Engineer: The target is an NAD(FAD)-dependent dehydrogenase, or possibly one domain of it. Its site spans a helix, neighbouring strands and nearby loops.

The target sequence is: MKRKMTCISCPLGCQLEVEVGDNIKVSGNKCKRGEEYAKNEITNPKRIITSTVKVLGGDRPLVSVKTDKEVPKGLIFEIMKEINKAEAVAPIEIGDVIIENVLETGANVVATSKVLKAGTL

The starting minibinder is: SLEERFEELERTSEEFREAVEEYSEFAEDEEFLEKYGTEEDLRIPFEAALENGSDDMLGILYNIYRKINS

Analyst: All structures and effects here come from comparing computed models of the interface, and none is measured. Initially, binder Phe26 and Phe32 rest against Phe77 and Met80 on the target helix, while binder Lys35 and Tyr36 hydrogen-bond to a target strand.

Engineer: The first trial changes binder glutamate 31 to leucine, isoleucine 44 to arginine and isoleucine 60 to valine. Is this a weaker or stronger partner?

Analyst: Much weaker, the prediction suggests. Originally, Glu31 forms a salt bridge with target Lys81, and the isoleucines meet target Thr52 and Met80, respectively. The variant cannot be placed reliably, so its contacts are unknown and no single substitution takes the blame.

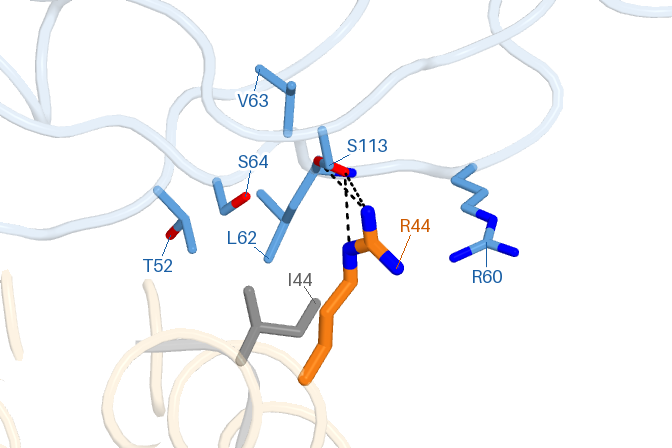
Isoleucine 44 to arginine near target Thr52 and Leu62, with the old side chain gray, the new one orange and target residues blue. In every panel, a dashed line is a polar contact in that particular model; the description keeps to bonds found in a majority of the models.

Engineer: How does changing tyrosine 23 to lysine and phenylalanine 26 to tryptophan alter the interaction?

Analyst: It is predicted to be greatly diminished. These rings on binder helix 2 cover target Ile76, Phe77 and Met80. Added charge and bulk may suit that hydrophobic patch poorly, but the variant has no dependable placement to confirm it.

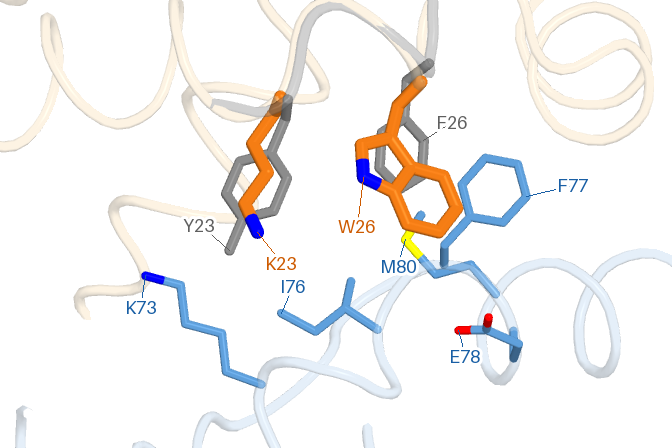
Tyrosine 23 to lysine and phenylalanine 26 to tryptophan, overlaid on the earlier pose, near target Ile76, Phe77 and Met80.

Engineer: What is expected from aspartate 29 to valine with glutamate 31 to glutamine?

Analyst: Likely impaired binding. Both acids pair with target Lys81. Val29, in a binder loop, keeps no lasting contact, and Gln31 only grazes target Lys81 and Asn84. Removing both salt bridges plausibly explains the loss.

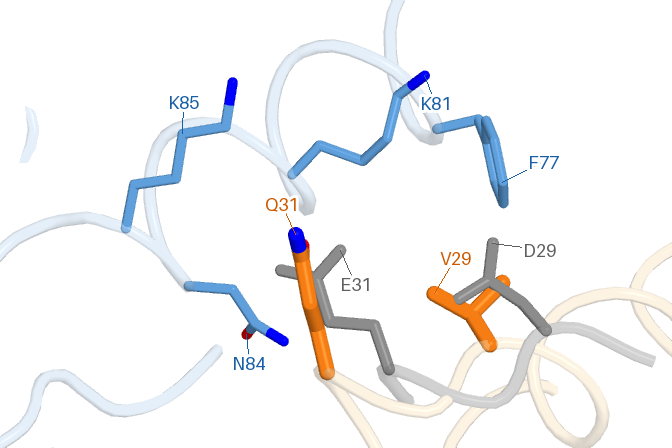
Aspartate 29 to valine and glutamate 31 to glutamine near target Phe77, Lys81 and Asn84.

Engineer: Is the proline 45 to alanine variant worse at binding than the starting design?

Analyst: No, it is predicted to be better, and it becomes the working design. Proline leans on target Thr52, which alanine hardly reaches, so contacts do not explain the gain. Alanine may simply suit binder helix 4 better.

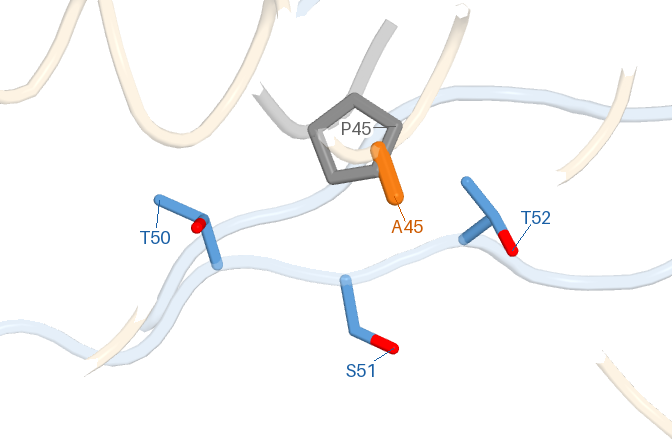
Proline 45 to alanine near target Thr52.

Engineer: Would lysine 35 to arginine help or hurt?

Analyst: Hurt, in the model. From binder helix 3, lysine hydrogen-bonds to target Ser51, Asn84 and the Thr52 backbone. Arginine bonds only to Thr52 while lying against target Val53 and Asn84. Its broader charged tip may fit these polar groups less well in this design.

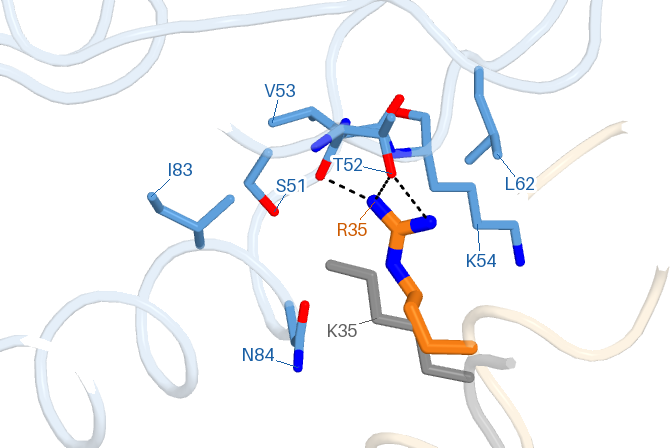
Lysine 35 to arginine near target Ser51, Thr52 and Asn84.

Engineer: Does aspartate 41 to valine with alanine 48 to leucine make a weaker or stronger partner?

Analyst: Weaker, by prediction. Binder position 41 loosens its contact with target Leu62, while Leu48 presses on target Leu62 and Ser64, where alanine only skims the strands. The binder shifts, and its Ile44 leaves target Thr52, perhaps to accommodate the larger residue.

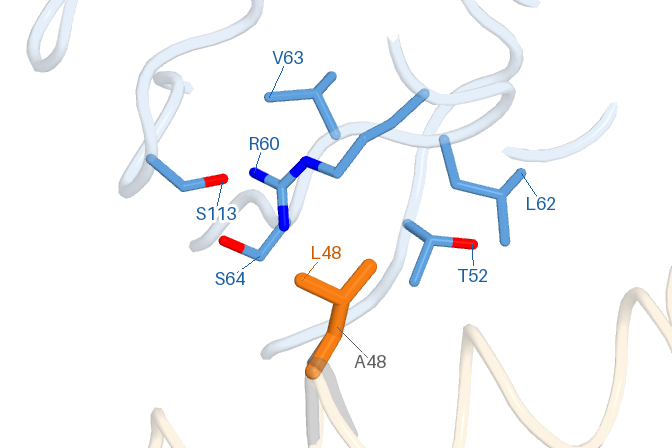
Alanine 48 to leucine near target Leu62 and Ser64, with the old binder overlaid on the new pose.

Engineer: How does glutamate 31 to lysine alter the interaction?

Analyst: The computed interaction is about the same, so the working design stays. Binder positions 29 and 31 both lose their salt bridges to target Lys81, but binder Tyr36 gains contacts with target Thr52 and Leu62. Those gains may offset the charge reversal.

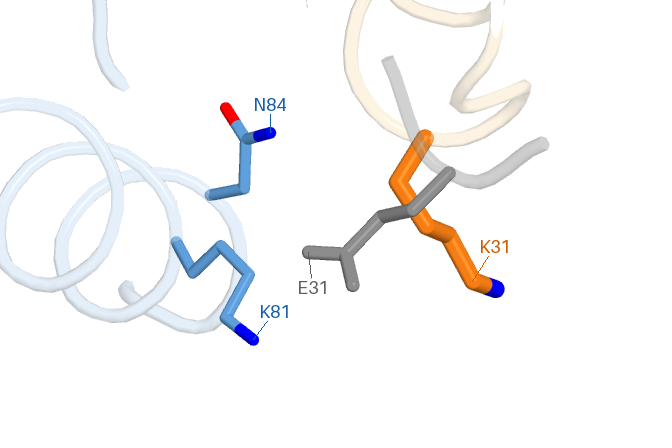
Glutamate 31 to lysine near target Lys81 and Asn84.

Engineer: Give the expected outcome of aspartate 41 to valine, leucine 42 to methionine and glutamate 47 to aspartate.

Analyst: Likely impaired relative to the working design. Val41 still meets target Leu62, and binder positions 42 and 47 have no stable contact before or after. Binder Lys35 and Met57 lose packing against target Asn84 and Thr50, respectively, but the local contacts offer no clear cause.

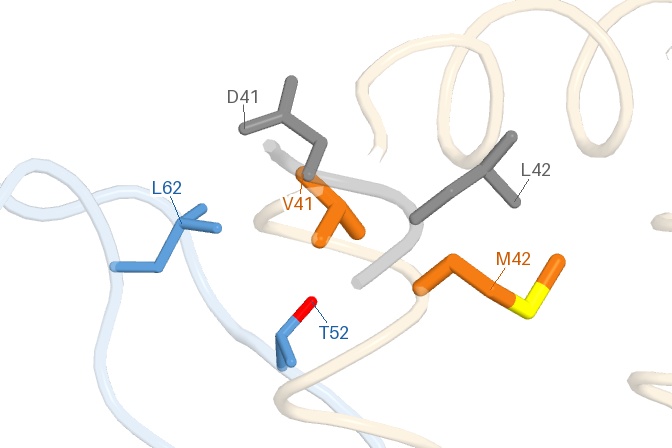
Aspartate 41 to valine and leucine 42 to methionine near target Thr52 and Leu62.

Engineer: Is binding worse with glutamate 31 to serine and isoleucine 44 to leucine?

Analyst: No, it is modelled as better, and both carry forward. Serine gives up the salt bridge but hydrogen-bonds to target Asn84 through both side chain and backbone. Leu44 keeps target Thr52 and Leu62 and adds Val63 and Ser64. Branching farther from the backbone may help leucine spread across the strands, though either substitution could supply the gain.

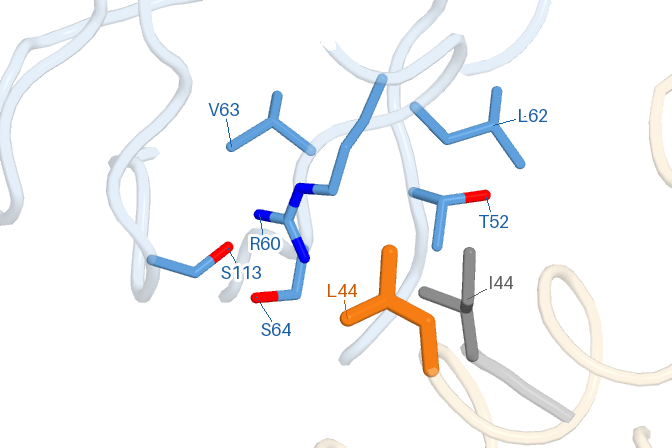
Isoleucine 44 to leucine near target Thr52, Leu62, Val63 and Ser64.

Engineer: Would alanine 48 to asparagine help or hurt?

Analyst: Hurt badly, the prediction says. Unlike the small alanine, asparagine hydrogen-bonds to target Thr112 and the backbones of target Ser51 and Val65. However, binder Lys35 and Tyr36 lose bonds to target Thr52, so the new bonds may come at the expense of the existing network.

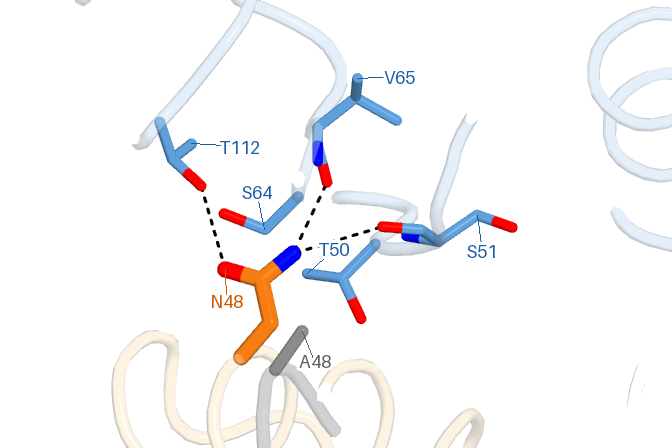
Alanine 48 to asparagine near target Ser51, Val65 and Thr112.

Engineer: Is a variant with lysine 35 to arginine and tyrosine 36 to phenylalanine weaker or stronger?

Analyst: Far weaker, as modelled. Arginine lacks lysine's bonds to target Ser51 and Asn84. Phenylalanine, having no hydroxyl, loses the bond to target Thr52 and meets target Met80 instead of Leu62. Both changes may erode the same polar network.

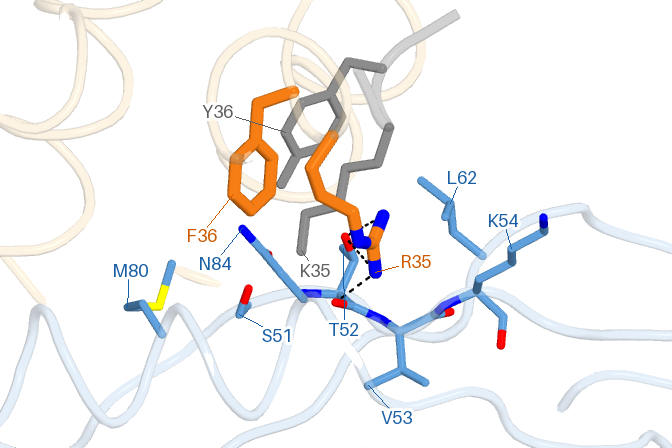
Lysine 35 to arginine and tyrosine 36 to phenylalanine near target Thr52, Met80 and Asn84.

Engineer: How does lysine 35 to arginine alone alter the current working design's interaction?

Analyst: The predicted interaction is sharply diminished. Arginine again holds target Thr52 without bonding to Ser51 or Asn84, and binder Ser31 loses its bonds to that asparagine too. The penalty thus appears even with binder Tyr36 intact.

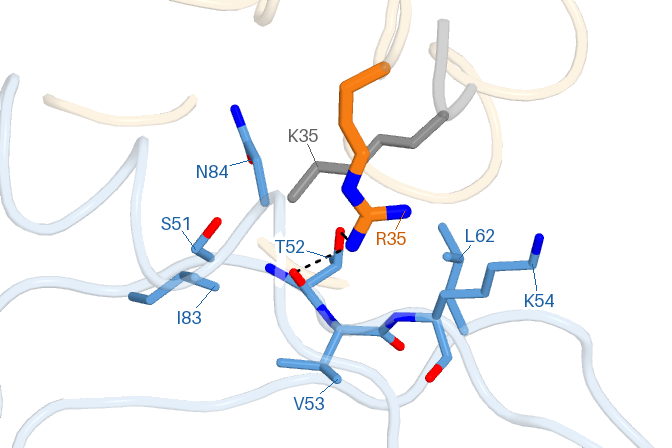
Lysine 35 to arginine near target Thr52, Val53 and Asn84.

Engineer: What is expected from lysine 35 to arginine, aspartate 41 to alanine and alanine 48 to asparagine together?

Analyst: Likely improved binding, and all three join the working design. Arg35 now bridges the backbones of target Thr52 and Asn84. Ala41 largely withdraws from target Leu62, which Arg35 now contacts. Asn48 bonds to target Thr112 and the Val65 backbone, and binder Tyr36 gains bonds to target Ser51 and the Thr52 backbone.

Arg35 and Asn48 each fare far worse alone in the same design, so their effects depend on context. Trimming Asp41 may let arginine settle differently, but no trial isolates that change.

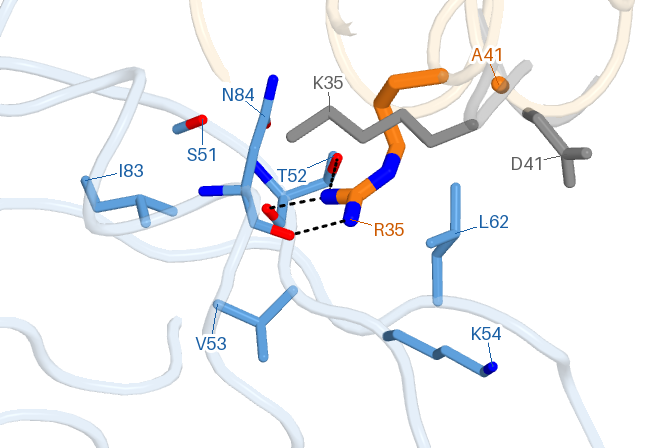
Lysine 35 to arginine and aspartate 41 to alanine near target Thr52, Leu62 and Asn84.

Engineer: Is binding worse with phenylalanine 26 to tyrosine and asparagine 48 to tyrosine?

Analyst: Yes, it is predicted to be worse. Tyr26 bonds to the target Phe77 backbone but leaves target Met80. Tyr48 trades the bonds to target Val65 and Thr112 for packing and a backbone bond around target Leu62. Either exchange could be unfavorable.

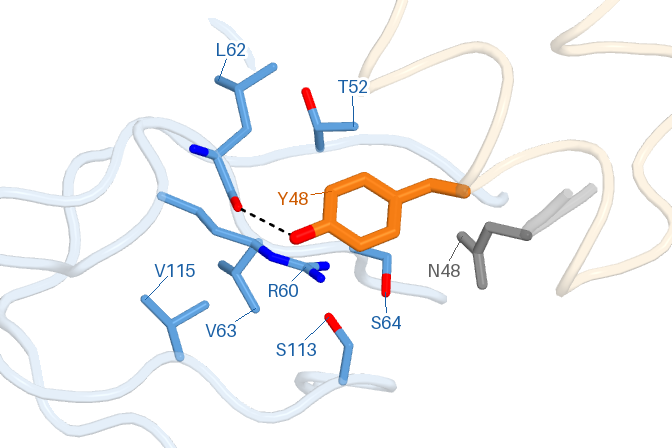
Asparagine 48 to tyrosine near target Leu62, Val63 and Ser64.

Engineer: Would serine 31 to glutamate, arginine 35 to methionine and asparagine 52 to histidine help or hurt?

Analyst: Hurt, by the computation. Glu31 restores a salt bridge to target Lys81, and binder position 52 moves from target Thr50 to Lys66 and Thr112. Met35 lies against target Thr52 and Asn84 but cannot donate arginine's hydrogen bonds, a plausible source of the loss.

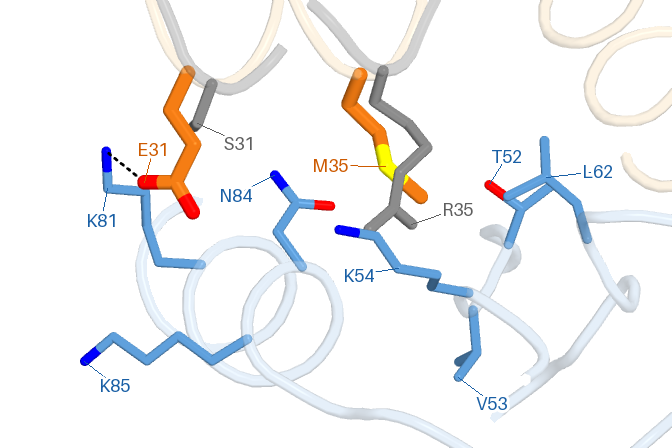
Arginine 35 to methionine and serine 31 to glutamate near target Thr52, Lys81 and Asn84.

Engineer: Does phenylalanine 26 to alanine with arginine 35 to tryptophan give a weaker or stronger partner?

Analyst: A much weaker one is predicted. Ala26 keeps target Phe77 but loses Met80. Trp35 bonds to target Thr52 and Asn84, though no longer to their backbones, and binder Tyr36 loses its bonds to that threonine. Reduced hydrophobic cover and a bulky ring among polar partners may both contribute.

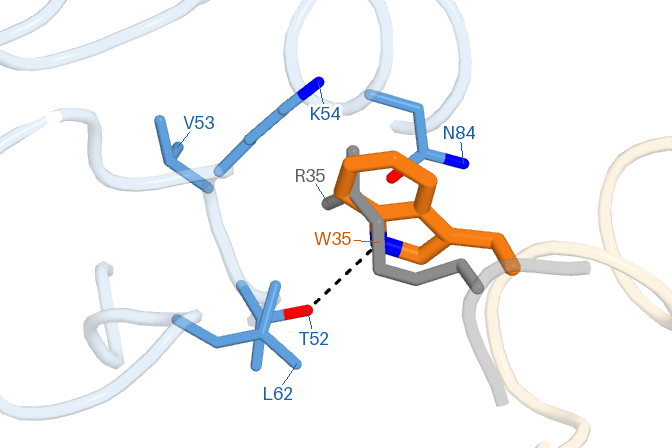
Arginine 35 to tryptophan near target Thr52, Lys54 and Asn84.

Engineer: How does serine 31 to tyrosine alter the interaction?

Analyst: It is greatly diminished in the model. Both side chains only brush target Asn84, but binder Asp29 loses its salt bridge to target Lys81, and binder Arg35 loses a bond to target Thr52. The ring seems to disturb its neighbours while adding little itself.

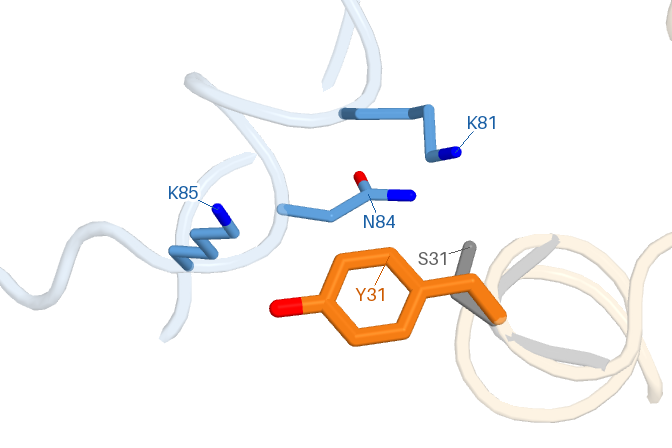
Serine 31 to tyrosine near target Lys81 and Asn84, with the old binder overlaid on the new pose.

Engineer: Give the expected outcome of serine 31 to glutamine with asparagine 48 to histidine.

Analyst: Likely severely impaired. His48 keeps asparagine's hydrogen-bond partners and adds packing against target Thr50 and Thr112, while Gln31 remains marginal. The cost may be indirect: binder Asp29 again loses its bridge to target Lys81, and binder Arg35 and Tyr36 loosen their hold on target Thr52.

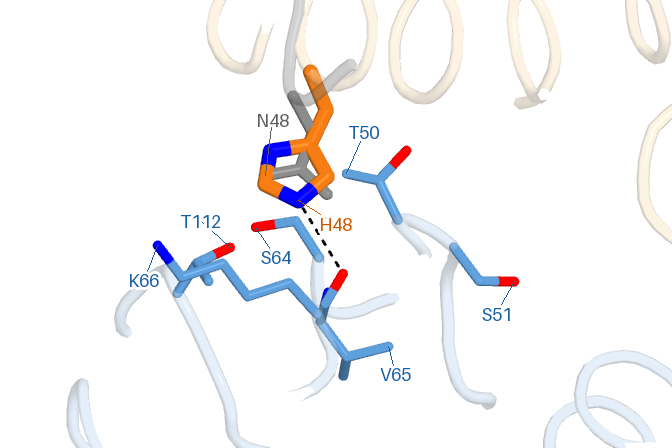
Asparagine 48 to histidine near target Thr50, Val65 and Thr112.

Engineer: Is binding worse with tyrosine 36 to serine and leucine 44 to phenylalanine?

Analyst: Yes, far worse by prediction. Serine appears too short to reach target Ser51 and Thr52 as tyrosine does. Phe44 leaves target Thr52, Leu62 and Ser64 for Arg60, so both positions give up their former grip on the strands.

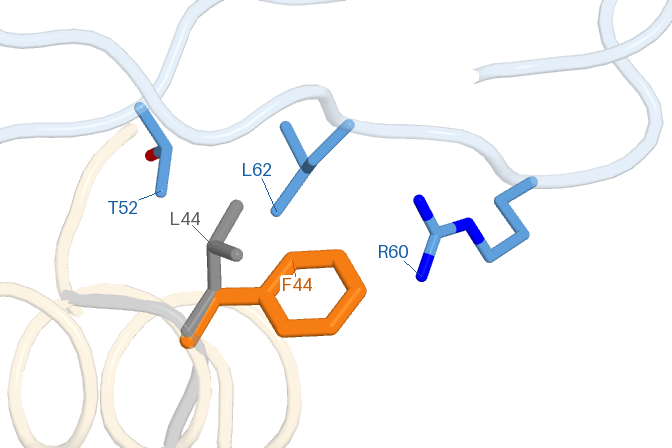
Leucine 44 to phenylalanine near target Thr52, Arg60 and Leu62, with the old binder overlaid on the new pose.

Engineer: Which design is best overall?

Analyst: The one carrying Ser31, Arg35, Ala41, Leu44, Ala45 and Asn48. It is predicted to bind far better than the start, with a confidently modelled interface.

Its sequence is: SLEERFEELERTSEEFREAVEEYSEFAEDESFLERYGTEEALRLAFENALENGSDDMLGILYNIYRKINS

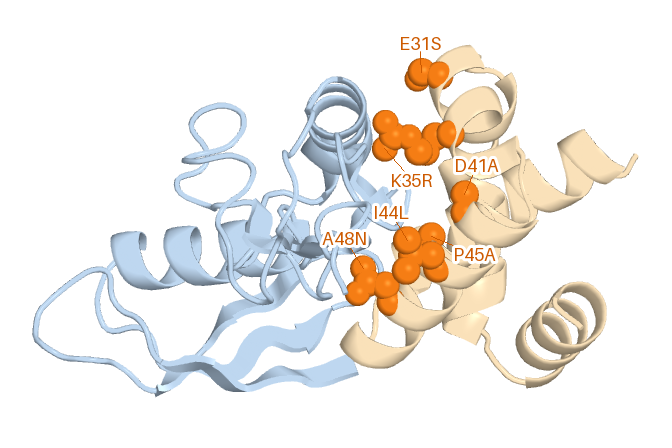
The final complex, with the target pale blue, the binder pale orange and side chains that differ from the start as orange spheres.

Engineer: What does this target want from a binder?

Analyst: The predictions favor hydrophobic cover on the target helix: binder Phe26 and Phe32 over target Phe77 and Met80, with binder Met57 and Ile60 also meeting that methionine. Around them, binder Glu22, Asp29 and Asp56 pair with target Lys73, Lys81 and Arg47, respectively.

Along the target strands, they favor a hydrogen-bonding tyrosine at binder position 36, leucine at 44 and alanine over proline at 45. Binder Arg35 and Asn48 supply bonds to the target backbone, but are favored only as a set with Ala41.

They disfavor tyrosine in place of the small binder Ser31, and combinations that replace Phe26 or Tyr36 or put bulky side chains at 48. Above all, they caution against adding contacts at the cost of the hydrogen-bond network around target Thr52 and Asn84.